Q: What is the target?

A: It is the nucleoid-associated protein DFQ13_102763 from Actinokineospora, possibly just one domain of it. The binder is a nanobody.

Q: The target sequence is: MQAMLAQLGKLQEQAETTQREIEEAEFTGTSGGGAVVATVAGSGELKALVLKPEVVDPEEAELLADLIVAAVRDASGQVQEHADAKRAELTSGLGLGGLGLPGM

The starting nanobody, numbered sequentially along its chain, is: DVQLVESGGGLVNPGGSLRLSCAASGRTFRVKVFGWFRQAPGKEREFVVAIIGRFTIDDAVSLEGRFTISRDNAKNTVYLQINSLRPEDTAVYYCASRSDIEGPDYDDPSKYDYWGQGTLVTVSS

The two are predicted to dock like this:
Amino acid sequence: MQAMLAQLGKLQEQAETTQREIEEAEFTGTSGGGAVVATVAGSGELKALVLKPEVVDPEEAELLADLIVAAVRDASGQVQEHADAKRAELTSGLGLGGLGLPGM
Amino acid sequence: DVQLVESGGGLVNPGGSLRLSCAASGRTFRVKVFGWFRQAPGKEREFVVAIIGRFTIDDAVSLEGRFTISRDNAKNTVYLQINSLRPEDTAVYYCASRSDIEGPDYDDPSKYDYWGQGTLVTVSS
Repeated sequence: MQAMLAQLGKLQEQAETTQREIEEAEFTGTSGGGAVVATVAGSGELKALVLKPEVVDPEEAELLADLIVAAVRDASGQVQEHADAKRAELTSGLGLGGLGLPGM
Repeated sequence: DVQLVESGGGLVNPGGSLRLSCAASGRTFRVKVFGWFRQAPGKEREFVVAIIGRFTIDDAVSLEGRFTISRDNAKNTVYLQINSLRPEDTAVYYCASRSDIEGPDYDDPSKYDYWGQGTLVTVSS
């Protein structure tokens, strides 16, 4: 009985640590073959954008906006892949694959 | 619909230069990317270079600083300047266009929506 309660407390601590690692990780995404580079954190925060001067053109602002969205989408996809992998490691390492830990 | 017409091919000596042109017409406002591909006899079509805005998209293999893409929006024309020509540059050169800017696959011919008929470049050996 006491071992079961201790195990639940350990699981909660490990889930909180995993969530923090997910939120703090940063990934870069690109678009236009490197014309735009975006950095996104696992929390969803956009940390940085790097734009090549060659795509900063007032007459093609819609193109630049589309490139930025594409780069951010690419970075966010990597964030999601990392989050999925970390959550899978947690559930596999604890033998809790059947419990379906929330990815909230 | 977009029509692409290449021109400027011909016979040149090794070490020479050529400037290829690709004139675009039709619904060109949908075109975001222009690319150049080439196909030597008996080989698959190979990516040379692309342009989005004024930014060049290339791979490390084929350029060695010898291939330069540019565009003239007023004329709806894209150019490929080829310098220091070598016999292995002999190929039919194709202009292509695409509207999709997502993904890293600018070297994939299946991602290009419209193609020209090609212009032959022959480098004597």

Where is the site?

A: It spans the target's glycine loop G32–G34, the flanking strand residues T30, S31 and A35, loop residues K52 and E60, and helical E54, V55, L63, D66, L67 and A70. All structures and outcomes here come from computation, not experiment.

Q: What does the binder's F55I+I57S+Y106H do?

A: It is predicted to bind much worse than the start. In CDR2, F55 lies against target G34, A35, K52 and E54, and I57 against G32 and G33. CDR3's Y106 covers those same two glycines and hydrogen-bonds to the G32 backbone. Glycines leave backbone exposed, so smaller side chains may cover it poorly, but the mutant has no reliable pose to confirm this.

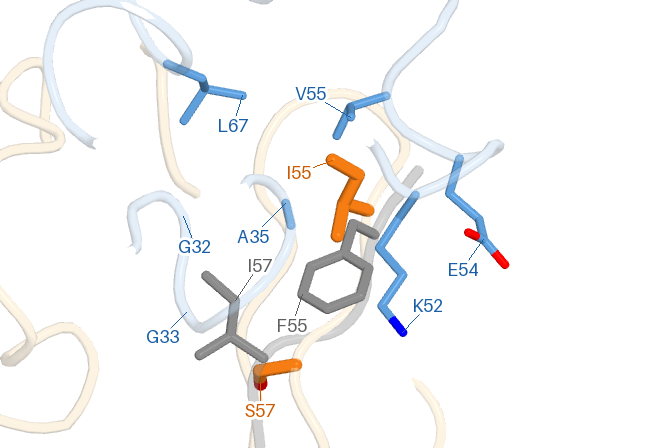
F55I and I57S, overlaid on the earlier pose near target G32, G33, A35 and E54, with old side chains gray, new ones orange and target residues blue. In every panel, a dashed line is a polar contact in that particular model; a bond that most other predictions lack is treated as absent in the text.

Q: And F55A+I57T?

A: The modelled interface deteriorates sharply, leaving the binder's placement uncertain. Alanine removes the ring at 55, and threonine is shorter and more polar than isoleucine. Both plausibly reduce nonpolar contact with the target's glycine loop.

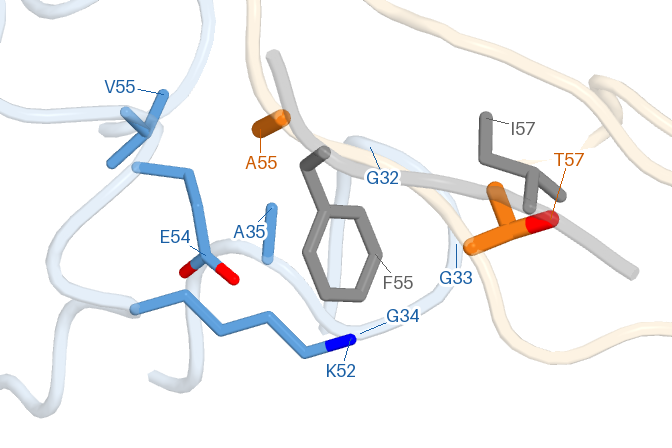
F55A and I57T beside target G32–A35, K52 and E54.

Q: What about I52W+F55Y?

A: It comes out far behind in the prediction, with no dependable pose. The binder's I52, in CDR2, nestles against target G32, L63 and L67. Tryptophan may be too bulky there, whereas tyrosine at 55 only adds a hydroxyl, though their effects are not separated.

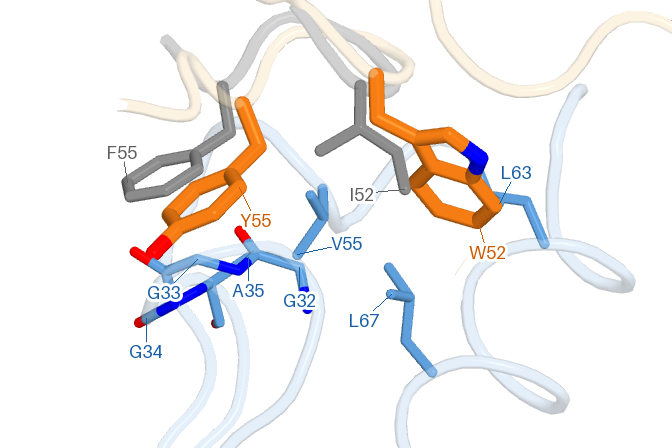
I52W and F55Y overlaid on the earlier pose, near target G32–A35, L63 and L67.

Q: How does I52R+F55H fare?

A: Predicted binding is much weaker. Arginine would bring charge against the target's leucines, and histidine offers a smaller, more polar ring. Neither seems suited to these nonpolar contacts, although the new arrangement is unresolved.

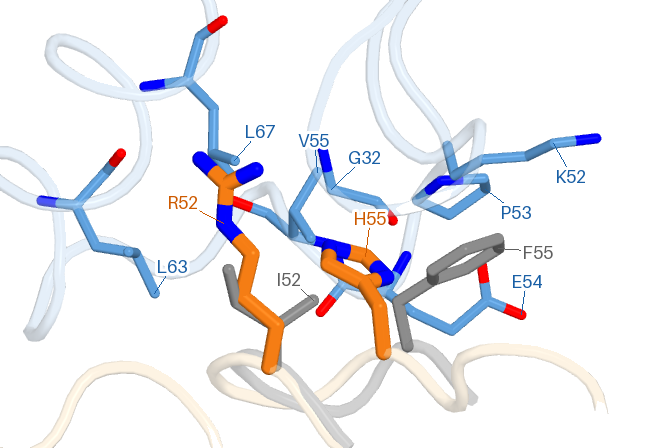
I52R and F55H overlaid on the earlier pose, near target K52, E54, L63 and L67.

Q: And the opposite charge, in I52E+F55I?

A: This mutant is also predicted to bind far worse and cannot be placed with confidence. Burying either charge beside target L63 and L67 is probably costly, but both mutants also alter the binder's F55.

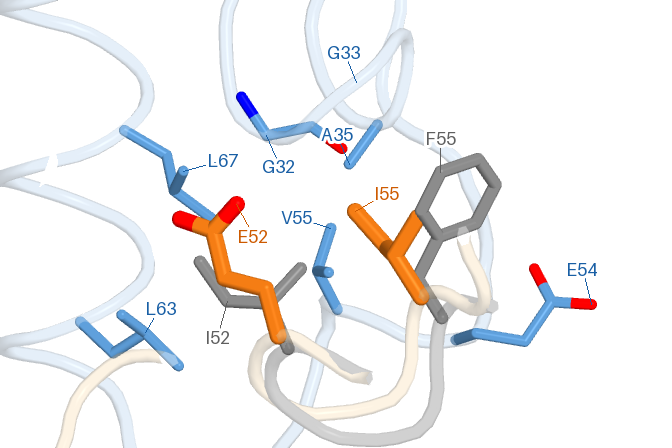
I52E and F55I overlaid on the earlier pose, near target A35, E54, L63 and L67.

Q: What happens with R54W+E102K?

A: The modelled interface deteriorates greatly. The binder's R54 rests on target E54, their backbones hydrogen-bonded, while E102 in CDR3 forms a salt bridge with target R73. Tryptophan might crowd the backbone pairing and lysine might repel R73, but no trustworthy pose emerges.

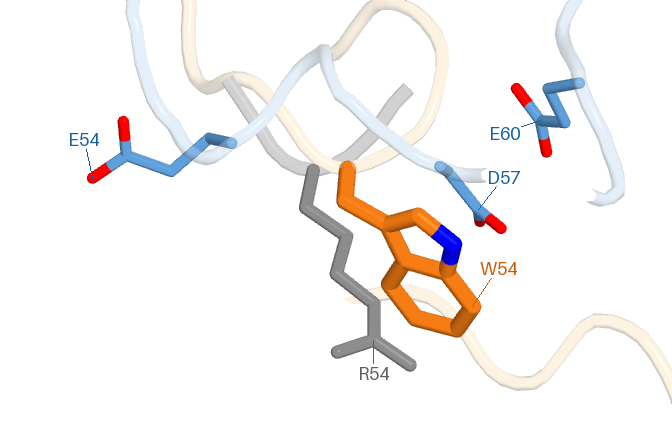
R54W overlaid on the earlier pose, near target E54, D57 and E60.

Q: What of I52L+G53Y+I57V?

A: It falls far behind in the prediction, without a settled pose. The binder's G53 only grazes target E54, E60 and L63, and may leave no room for tyrosine. The other substitutions reshape or trim the side chains touching target G32.

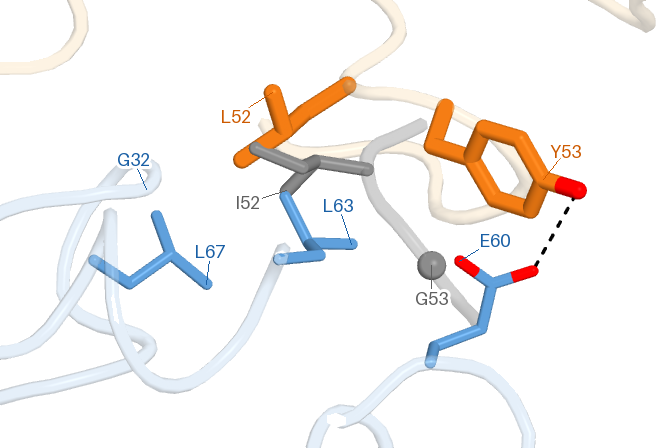
I52L and G53Y near target G32, E60, L63 and L67.

Q: And F55Q+Y106H?

A: Predicted binding is far weaker, and the new contacts are uncertain. Both large rings along the target's glycine loop give way to more polar groups, and histidine may not reach the G32 backbone as tyrosine does.

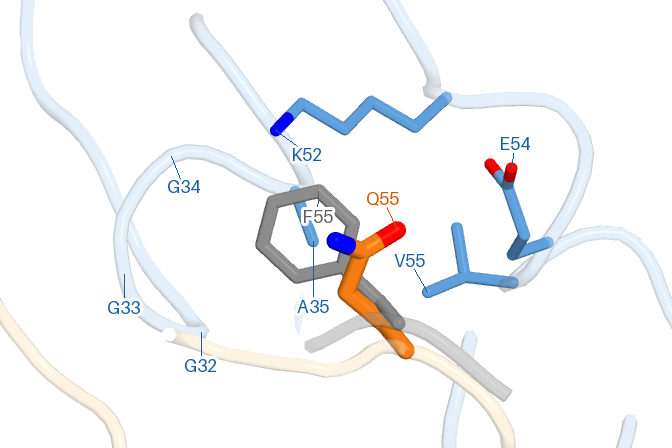
F55Q beside target G32–A35, K52 and E54.

Q: How about V31T+I52L+D108E?

A: It is predicted to bind worse, with no reliable placement. The binder's V31, in CDR1, and D108, in CDR3, make no consistent target contact. That suggests leucine's different branching fits target G32, L63 and L67 less well, though indirect effects remain possible.

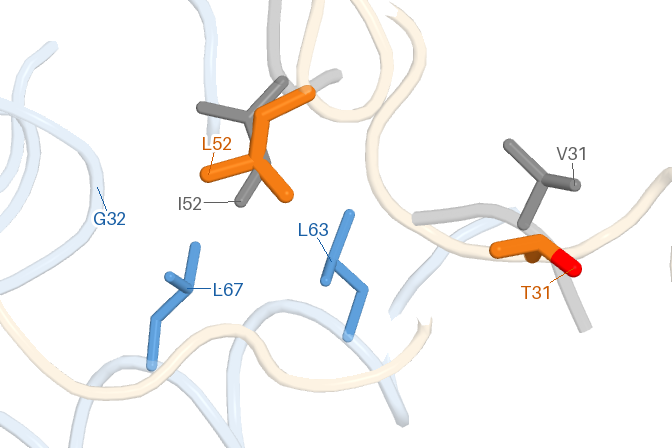
I52L and V31T, with target G32, L63 and L67.

Q: What does R54G+E102S do?

A: The modelled interface improves, making this the best design so far, and both substitutions carry forward. The binder's G54 keeps the backbone hydrogen bond to target E54. S102 gives up the salt bridge to target R73 and only brushes T30, S31 and A70. Meanwhile, new backbone hydrogen bonds join binder I101 to target G32, and binder G103 to target T30 and G33. Smaller side chains may let CDR3 settle against the exposed backbone, though neither substitution can be credited alone.

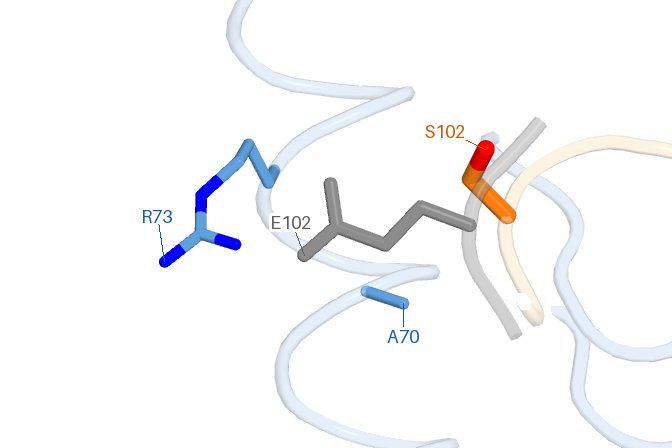
E102S near target A70 and R73.

Q: On that design, what about I52L+G53D+F55Y?

A: Predicted binding is much weaker than for the best design so far, and the pose is unclear. Leucine again reshapes the contact with target L63 and L67, while aspartate at 53 would put negative charge near target E54 and E60. The tyrosine's share cannot be told apart.

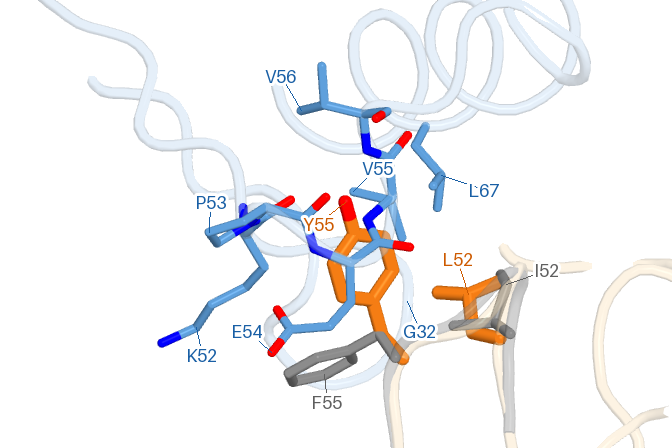
I52L and F55Y overlaid on the earlier pose, near target G32, K52, E54 and L67.

Q: And G53Q+G103Y+Y106H?

A: It comes out far behind in the prediction, lacking a credible pose. The binder's G103 bonds to the backbone of target T30 and G33, a close approach that a side chain could obstruct. The mutant also adds bulk at 53 and replaces the tyrosine covering target G32 and G33.

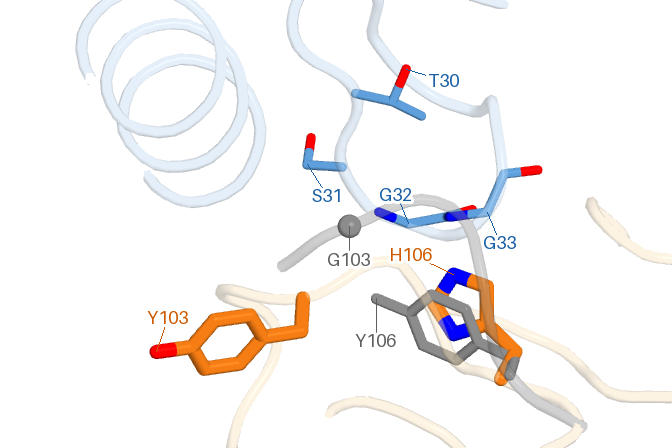
G103Y and Y106H overlaid on the earlier pose, beside target T30–G33.

Q: What happens with I52V+S102T+G103L?

A: The modelled interface deteriorates severely. The binder's V52 still meets target G32 and L67 but no longer reaches L63. T102 gains contact with target A70, yet L103 loses the backbone bonds to T30 and G33, and binder P104 leaves T30. This stretch of CDR3 appears to lift away.

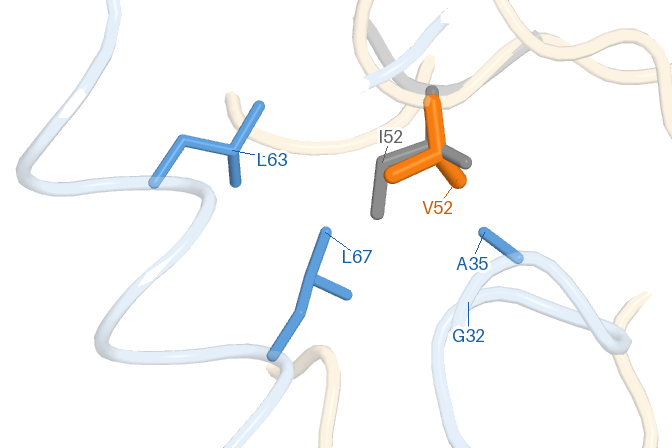
I52V near target G32, A35, L63 and L67.

Q: How does K32P+S102Y+Y106R fare?

A: It is predicted to bind far worse, with its position unresolved. The binder's K32, in CDR1, only skims target L63 and D66, but proline could distort that loop. Tyrosine at 102 may crowd target S31 and A70, and arginine at 106 removes the ring over G32 and G33.

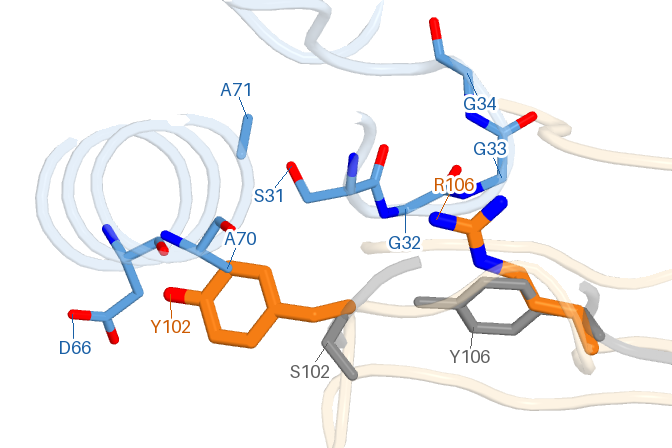
S102Y and Y106R overlaid on the earlier pose, near target S31–G34, D66 and A70.

Q: And F34M+F55Y+D107G?

A: Predicted binding is stronger, so all three carry forward into the new best design so far. The binder's Y55 keeps target G34, A35 and K52 but loses E54. Positions 34 and 107 have no consistent target contact before or after. Elsewhere, binder K32 gains a salt bridge to target D66, while binder N73 loses its hydrogen bond to E60. The salt bridge may help, but the contacts do not reveal which substitution is responsible. Tyrosine at 55 is evidently tolerated in this setting.

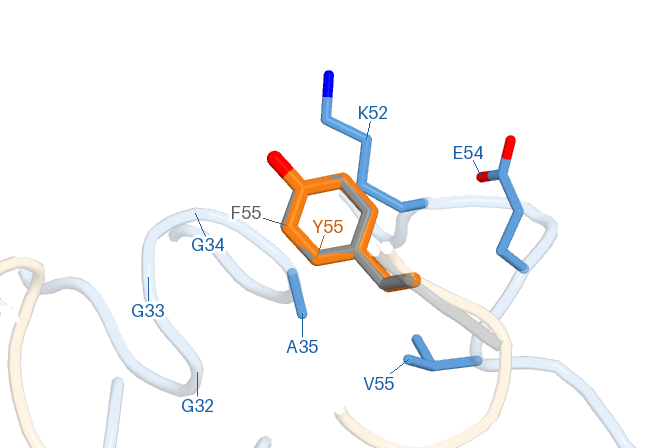
F55Y beside target G32–A35, K52 and E54.

Q: From there, what does G53S+G103A+Y106W do?

A: It lands far behind in the prediction. The binder's S53 only grazes target D57, E60 and L63. W106 still covers target G32 and G33 but lacks the hydrogen bond to G32. A103 loses the backbone bonds to T30 and G33, and binder P104 again leaves T30. The resemblance to the G103L mutant suggests that even a methyl is too much here, though neither change is isolated.

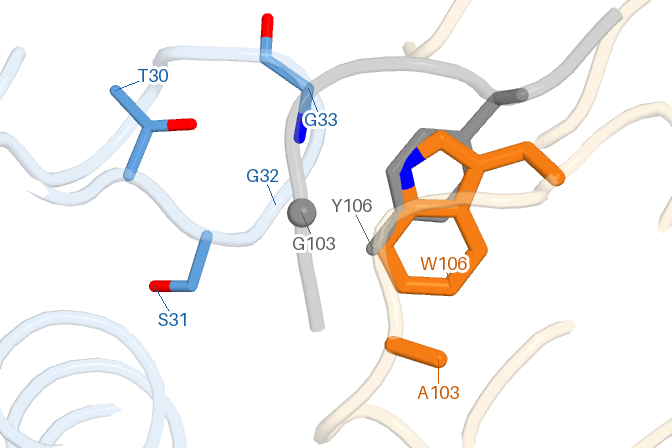
G103A and Y106W beside target T30–G33.

Q: Which design is best overall?

A: The one with F34M+R54G+F55Y+E102S+D107G. It is predicted to bind much better than the start, with moderate confidence in the modelled interface.

Its sequence is: DVQLVESGGGLVNPGGSLRLSCAASGRTFRVKVMGWFRQAPGKEREFVVAIIGGYTIDDAVSLEGRFTISRDNAKNTVYLQINSLRPEDTAVYYCASRSDISGPDYGDPSKYDYWGQGTLVTVSS

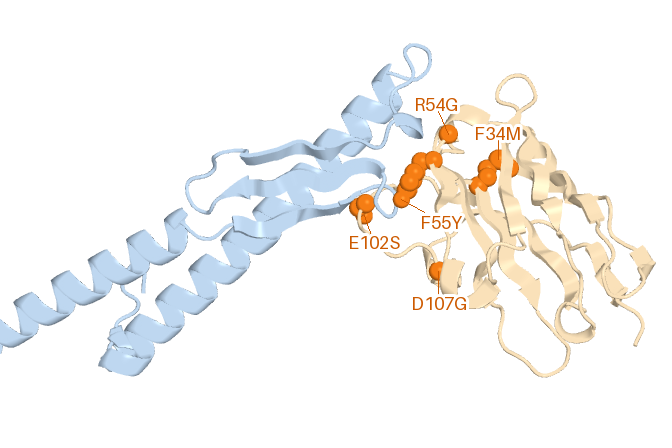
The whole final complex, with the target pale blue, the binder pale orange and side chains that differ from the start as orange spheres.

Q: What does this target want from a binder?

A: The predictions favor a close fit around its glycine loop. In CDR3, that means binder I101 and G103 bonding to the target backbone, a small residue at 102, P104 against target T30, and Y106 supplying both a ring and a hydrogen bond at G32. I101 also rests on target D66 and L67.

In CDR2, they favor isoleucine at 52 against the target's leucines, glycines at 53 and 54, phenylalanine or tyrosine at 55, and isoleucine at 57. Binder K32 and framework R71 add salt bridges to target D66 and E60.

Since substitutions always come in combination, individual preferences remain inferences. The predictions argue against side chains at 53 or 103, charge or altered shape at 52, smaller residues at 55 or 57, bulk at 102, and replacing the tyrosine at 106.